# An antibody Fv against a DUF2795 domain-containing protein

The starting design is an antibody Fv that sits across a loop and the neighbouring helices of its target, a DUF2795 domain-containing protein from the Terrabacteria group.

Target sequence: MSETPNPIQLQKYLGGVDYPASRDELIETARKNGAPDDIVDALTNAGADSFDSPTAVSSAVSGS

Starting design: VH: QVQLVQSGAEVKKPGASVKVSCKASGYTFTDYEINWMRQAPGQGLEWMGWINPKFDFAKYADKFQGRVTFTLDTSISTAYMELSRLRSDDTAVYYCARSLGPTGTIEAYWGQGTLVTVSS VL: DVVMTQSPLSLPVTLGQPASISCRSSQSLDVSNIGTRLHWYLQKPGQSPQLLIYKASNRFSGVPDRFSGSGSGTDFTLKISRVEAEDVGVYYCMQSLNGTSTFGQGTKLEIK

Predicted structure:
Amino acid sequence: MSETPNPIQLQKYLGGVDYPASRDELIETARKNGAPDDIVDALTNAGADSFDSPTAVSSAVSGS
Amino acid sequence: QVQLVQSGAEVKKPGASVKVSCKASGYTFTDYEINWMRQAPGQGLEWMGWINPKFDFAKYADKFQGRVTFTLDTSISTAYMELSRLRSDDTAVYYCARSLGPTGTIEAYWGQGTLVTVSS
Amino acid sequence: DVVMTQSPLSLPVTLGQPASISCRSSQSLDVSNIGTRLHWYLQKPGQSPQLLIYKASNRFSGVPDRFSGSGSGTDFTLKISRVEAEDVGVYYCMQSLNGTSTFGQGTKLEIK
């Protein structure tokens, strides 16, 4: 199981995202915002393909 | 009612800097991103970037990277855009806008605009 | 970078008649099983831009139902079923992929 990143760190790299959003869009946005590999990995391994809110993303990453 | 009220028109010389303010009301300021756009006279809209008031983080469009800085004063619900090393082609109306959702670039609520004129 | 191209750039319309504005993007704006990242704005003379349509087809609050948006992928259309005098201005499409924003060059709607 990958390390679970701090929710504040995660959300820092997901600025500019319009929700609902897909996992692929979140990954691309995080990369463009300079996210480190552990953030990208956490999004990649999240248990859902799409998310209705920033809170839904944080919950999915924490639950992975 | 969501409102964004911007500072007044500015006249600047080339090489100077300008700082435009954007005071927000009608919502919790730290819950929503602020986007900045500009529009040169007779031209279309150009996105400059956004700032997230919750996470001390800003994204700048490539064209403006290194010349623009977005800042905040959360105690007075105000966002600022500072553009440095001004050129005559920076003459434009500058807009702030709040995103539709907590994050994003869907600019739902716009300020009235601030004309910045750069001339010798 | 995503390039947004509008047509026509100038659109004279008779009051009460329909109007149609096209927008094309250089890459797909679809987000799988979510929708599209294409939005429409109106800038009336002397005013700030205002959001009309978000995510291709959703009318923003207070926008009359004579405005509708459609399209997917790279091709999008804004329609006004019956043009009114208050509809005069410049219409912009805008993409919002990946935390960025790009506006089309604008379509000026005028009453002839």

All structures and effects on binding described here are computed, not measured. Binder residues carry H: (heavy chain) or L: (light chain), target residues have no prefix, and numbering is sequential along each chain.

The heavy chain lays H:Trp50, H:Phe55 and H:Phe57 over the surface around Lys12, Gly15 and Asn33, while H:Glu33 and H:Thr103 hydrogen-bond to the target loop's backbone. The light chain follows that loop from Asp18 to Ser22 and reaches the helix bearing Glu25 and Glu28. This is the initial working design, and any variant that improves on the working design replaces it.

## CDR-L3 and CDR-H2 at the target's helices

What happens to predicted affinity when L:Asn98Phe is introduced?

Prediction: Affinity rises sharply. In CDR-L3, asparagine rests against Glu28 alone, whereas phenylalanine spans Glu25, Glu28 and Lys32. These charged residues line one face of a helix, and their aliphatic stems probably give the ring a nonpolar surface to lie on. The mutation joins the working design.

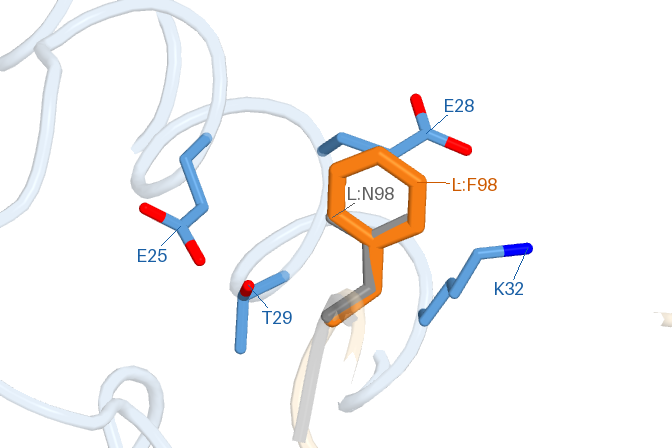
L:Asn98Phe beside Glu25, Glu28, Thr29 and Lys32, with the old side chain gray, the new one orange and target residues blue. Dashes in these pictures mark polar contacts in a single prediction; the text counts only contacts that most of the models share.

True or false: H:Phe57Leu would boost predicted affinity.

Prediction: False; affinity goes down. Leucine keeps this CDR-H2 position against Lys12, but H:Trp50 leaves Asn33 and L:Lys55 loses its hydrogen bond to the Tyr19 backbone. The flat ring may help seat the wider interface.

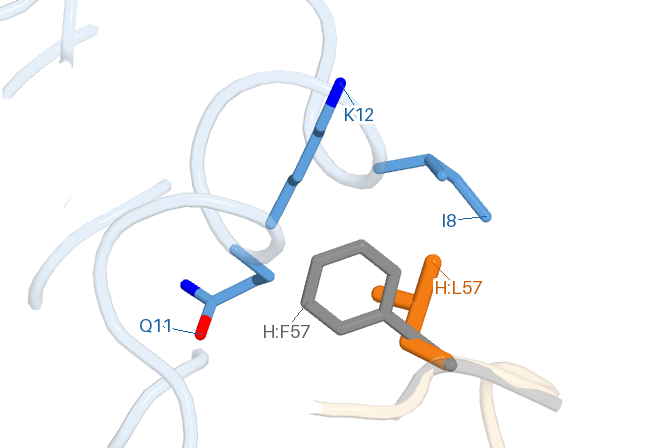
H:Phe57Leu near Ile8, Gln11 and Lys12, with the earlier binder superimposed on the new pose.

Does modelled binding survive H:Phe57Ile intact?

Prediction: No, it weakens. Isoleucine also reaches Lys12, and H:Lys59 gains a hydrogen bond to Asn33. However, H:Glu33 loses contact with Gly15, H:Trp50 with Asn33, and H:Phe55 with Lys12. Hydrophobicity alone seems insufficient here.

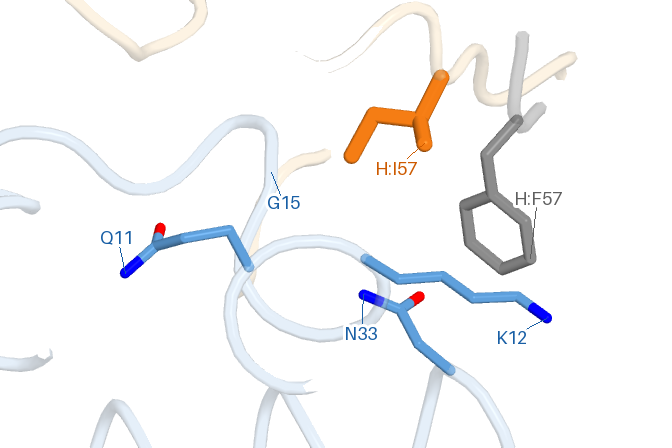
H:Phe57Ile with Gln11, Lys12, Gly15 and Asn33.

Pick the word for the L:Gly99Asp variant's predicted binding: stronger or weaker?

Prediction: Much weaker. This CDR-L3 glycine only grazes Gly15, Gly16 and Thr29. Aspartate presses against Gly16 and Thr29 and hydrogen-bonds to Asn33, as H:Lys59 now does. Meanwhile, H:Lys59 releases the Lys32 backbone, and H:Trp50 and H:Phe55 lose some packing. A charged side chain in this narrow space probably costs more than its contacts repay.

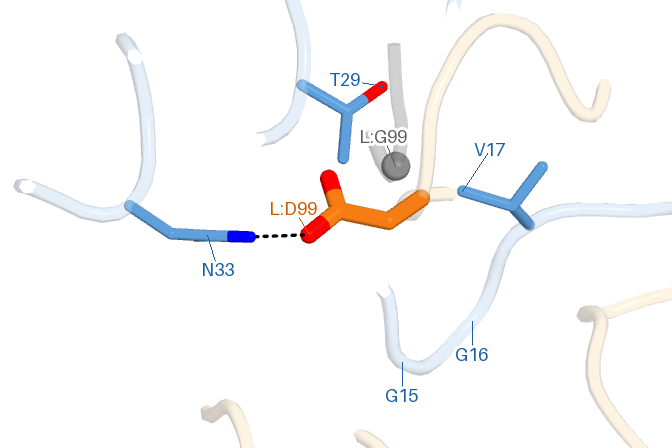
L:Gly99Asp with Gly15, Gly16, Val17, Thr29 and Asn33.

## The light chain along the target's loop

Could you please tell me whether the L:Arg37Asn variant loses or gains predicted affinity relative to the working design?

Prediction: It loses a great deal. The CDR-L1 arginine hydrogen-bonds to the backbone of Asp18 and Pro20 and forms a salt bridge with Glu25. The variant cannot be placed reliably, so its contacts are unknown, but asparagine presumably lacks the reach and charge for this role.

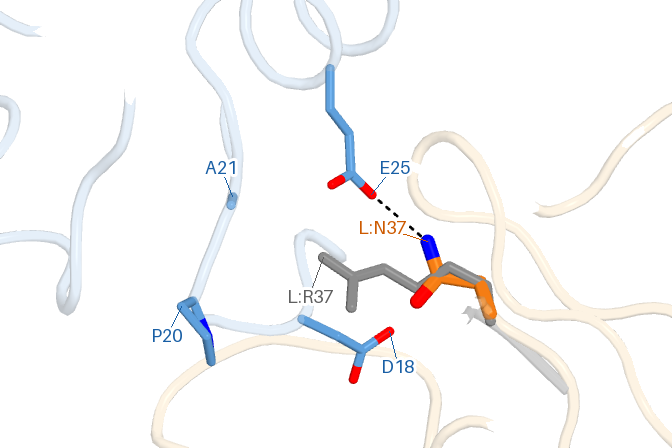
L:Arg37Asn with Asp18, Pro20, Ala21 and Glu25.

Would swapping the working design for the L:Gly99Glu variant improve modelled binding?

Prediction: No, it is a major setback. Glycine lies close to the target surface, and with glutamate no dependable binding arrangement emerges. As with aspartate, added bulk, negative charge or both may be responsible.

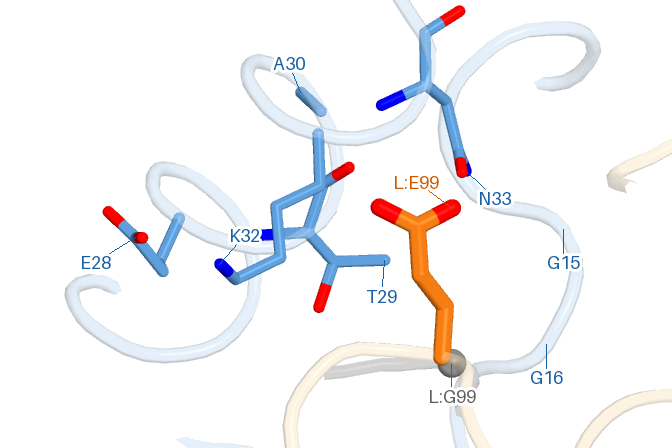
L:Gly99Glu overlaid on the earlier design's pose, near Gly15, Gly16, Thr29, Lys32 and Asn33.

What happens to predicted affinity when the binder carries L:Ile34Leu?

Prediction: Affinity holds about steady. Either side chain at this CDR-L1 position covers Pro20, Ala21 and Ser22, and leucine also reaches Ser50. The patch seems to accept both similarly sized hydrophobic residues. The working design keeps isoleucine.

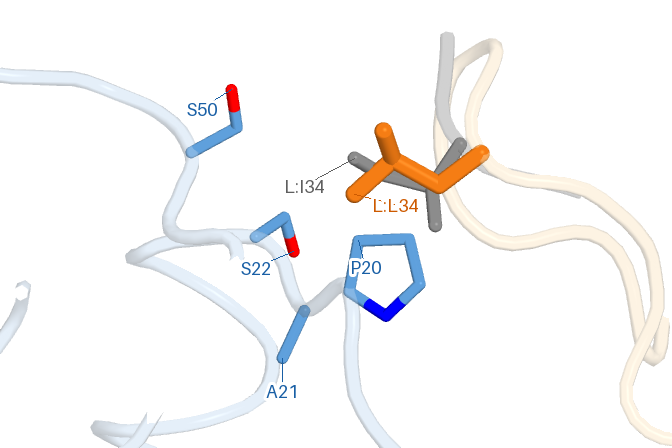
L:Ile34Leu with Pro20, Ala21, Ser22 and Ser50.

True or false: L:Arg37Gly would raise predicted affinity.

Prediction: False; affinity drops steeply. Glycine has no side chain to link the loop's backbone with Glu25, and the variant's position on the target is uncertain. Together with the asparagine result, this suggests a need for arginine's long, positively charged side chain.

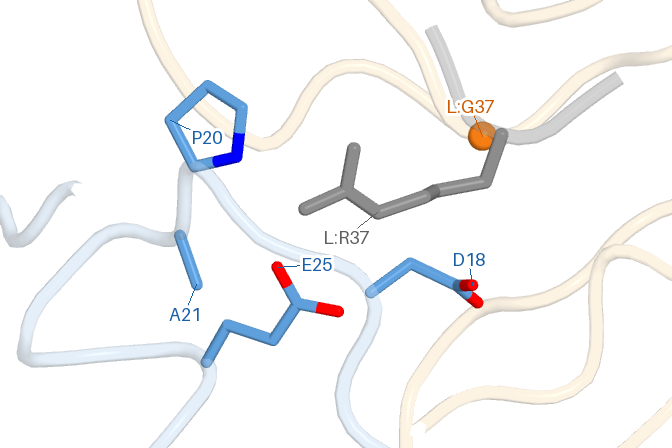
L:Arg37Gly with Asp18, Pro20, Ala21 and Glu25.

## CDR-H3, CDR-L1 and CDR-H1 around the loop

Does modelled binding come through H:Thr103Met intact?

Prediction: No, it weakens. Threonine in CDR-H3 hydrogen-bonds to the Val17 backbone, whereas methionine has no hydroxyl and leans on Pro54 instead. Asn33 also exchanges its contact with H:Trp50 for a hydrogen bond with H:Lys59. The loop's backbone probably prefers a small polar partner here.

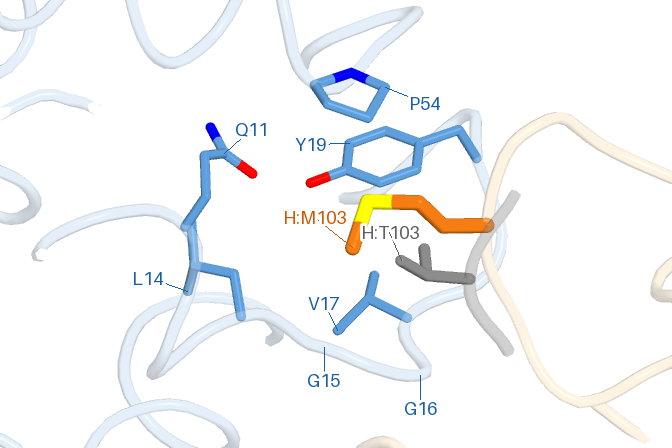
H:Thr103Met with Gly16, Val17, Tyr19 and Pro54.

Which word fits the L:Val31Gly variant's predicted binding: stronger or weaker?

Prediction: Far weaker. Valine in CDR-L1 sits against Glu25, while glycine makes no lasting target contact. H:Trp50 also parts from Asn33, and H:Phe55 from Lys12. Removing the side chain and making the CDR more flexible may together loosen the fit.

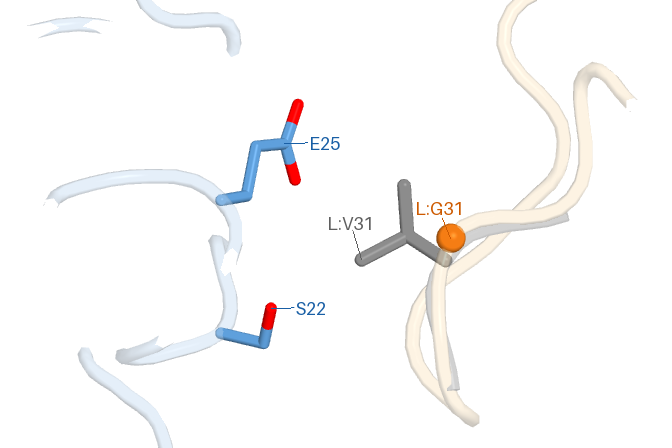
L:Val31Gly with Ser22 and Glu25.

Would you kindly say whether the H:Glu33Leu variant loses or gains predicted affinity?

Prediction: It gains affinity. Glutamate in CDR-H1 touches Gly15 and hydrogen-bonds to the Gly16 backbone, whereas leucine merely brushes Gly16. Elsewhere, H:Thr103 gains backbone-to-backbone hydrogen bonds with Gly16 and Val17, and H:Phe57 meets Asn33, although L:Ser96 loses its bond to Asp18. Replacing a charge with a nonpolar group of similar size may let CDR-H3 settle against the loop. The mutation is carried forward.

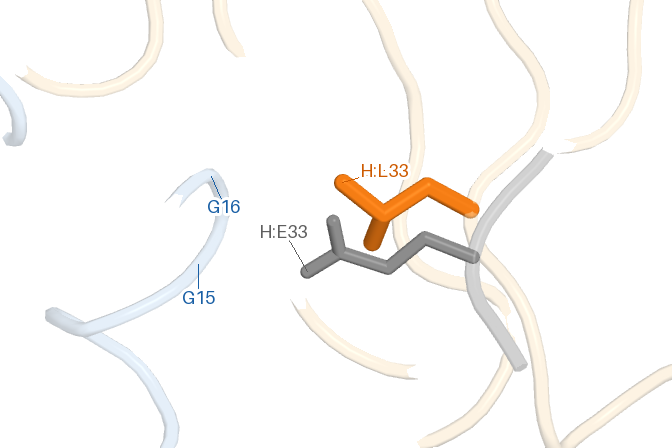
H:Glu33Leu with Gly15 and Gly16.

Would replacing the working design with the H:Gly101Ser variant improve modelled binding?

Prediction: Yes, it is an improvement. Glycine at this CDR-H3 position has no consistent target contact, but serine hydrogen-bonds to Asp18. H:Thr103 also meets Tyr19, while H:Trp50 and H:Thr105 come away from Gly16. The hydroxyl plausibly gives Asp18 a partner in place of L:Ser96. The working design adopts this mutation.

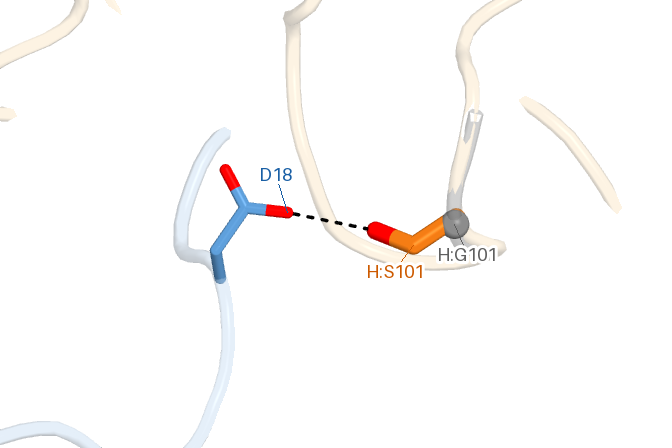
H:Gly101Ser with Asp18.

## CDR-H2, CDR-H1 and CDR-L3 near Gly16 and Asn33

True or false: H:Phe57Ile would boost predicted affinity now that H:Leu33 and H:Ser101 are present.

Prediction: False; affinity falls a long way. Phenylalanine now contacts Lys12, Tyr13 and Asn33, and isoleucine retains only Lys12. Packing of H:Thr103 against Tyr19 and of L:Lys55 against Asp18 also disappears. The ring's broader role may explain why the same mutation costs more in this setting.

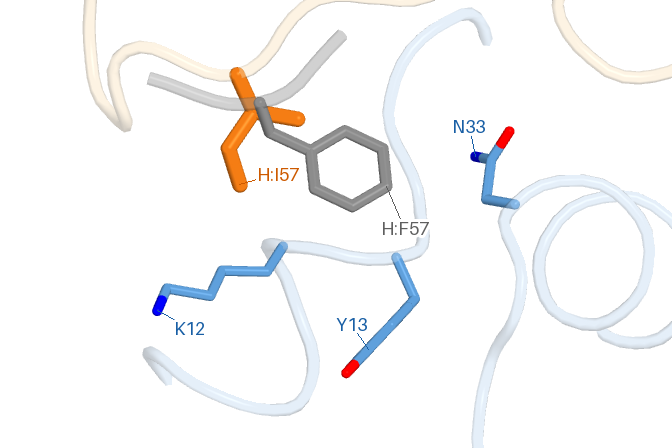
H:Phe57Ile with Lys12, Tyr13 and Asn33.

Is modelled binding preserved with H:Phe57Asp?

Prediction: No, it weakens greatly. The ring that covers Lys12, Tyr13 and Asn33 is gone, and the variant has no trustworthy placement. Aspartate could in principle pair with Lys12, but this site appears to favor a broad aromatic surface.

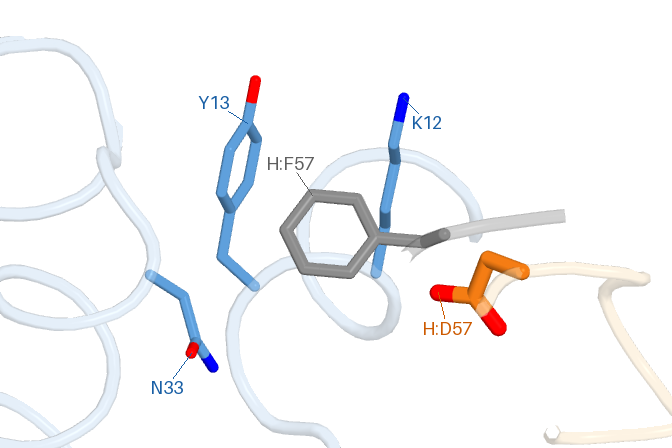
H:Phe57Asp with Lys12, Tyr13 and Asn33.

Stronger or weaker: which describes the H:Leu33Val variant's predicted binding?

Prediction: Much weaker. Leucine's light touch on Gly16 gives way to no regular contact. H:Trp50 and H:Thr105 return to Gly16, while H:Thr103 leaves Tyr19 and L:Lys55 leaves Asp18. The shorter, beta-branched valine may support neighbouring loops less well, though the contacts do not fully explain so large a drop.

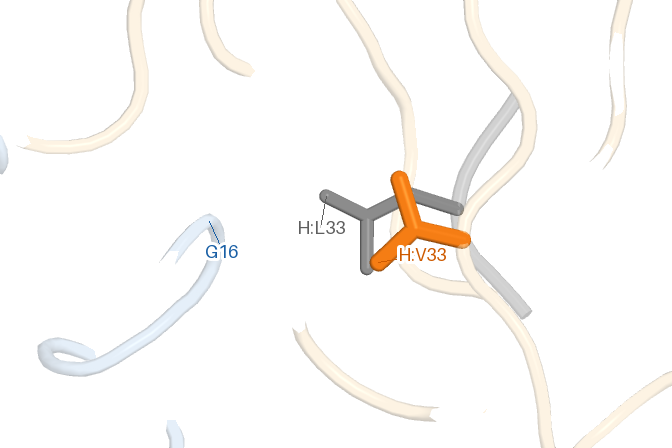
H:Leu33Val with Gly16.

Could you please say whether L:Gly99Glu brings a loss or a gain in predicted affinity for the current working design?

Prediction: A large loss. Where glycine skims Gly15, Gly16 and Thr29, glutamate extends to Lys32 and Asn33. The heavy-chain contacts and L:Lys55 shift as they do with H:Leu33Val, and L:Ile34 reaches Ser50. Accommodating an acidic side chain here again seems to disturb the surrounding fit.

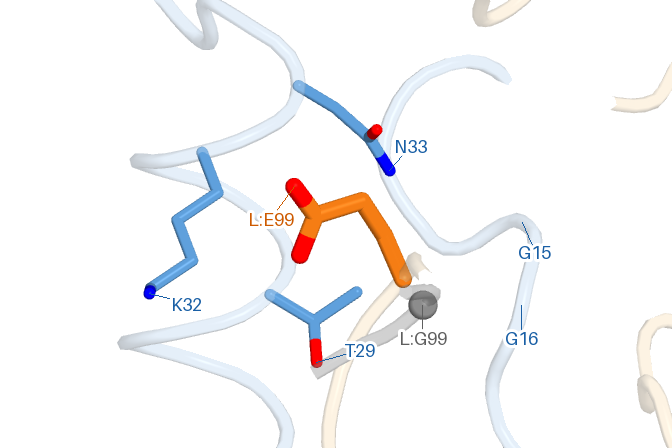
L:Gly99Glu with Gly15, Gly16, Thr29, Lys32 and Asn33.

## The whole interface

The best design in the series combines L:Asn98Phe/H:Glu33Leu/H:Gly101Ser. It is predicted to bind far better than the starting design, and its interface is modelled with confidence.

Final design: VH: QVQLVQSGAEVKKPGASVKVSCKASGYTFTDYLINWMRQAPGQGLEWMGWINPKFDFAKYADKFQGRVTFTLDTSISTAYMELSRLRSDDTAVYYCARSLSPTGTIEAYWGQGTLVTVSS VL: DVVMTQSPLSLPVTLGQPASISCRSSQSLDVSNIGTRLHWYLQKPGQSPQLLIYKASNRFSGVPDRFSGSGSGTDFTLKISRVEAEDVGVYYCMQSLFGTSTFGQGTKLEIK

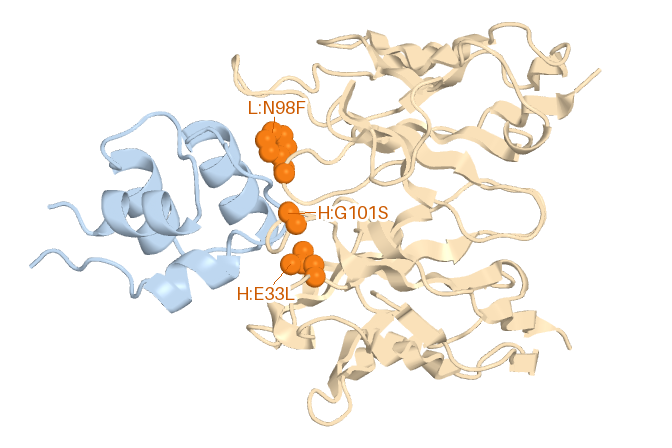
The final complex, with the target pale blue, the binder pale orange and the side chains that differ from the start as orange spheres.

The predictions favor aromatic rings against this target's helices: H:Phe57 over Lys12, Tyr13 and Asn33, and L:Phe98 along Glu25, Glu28 and Lys32. Along the loop they favor hydrogen-bond donors, with small hydroxyl side chains at H:Ser101 and H:Thr103 and the long, positive L:Arg37 bridging to Glu25. Nonpolar support comes from L:Val31 and H:Leu33, while L:Ile34 can equally be leucine.

They argue against acidic replacements for L:Gly99, aliphatic or acidic replacements for H:Phe57, methionine in place of H:Thr103, and shortening L:Arg37, L:Val31 or H:Leu33. A new contact is not enough by itself, since the favored side chains are those that also keep the neighbouring loops well seated on the target.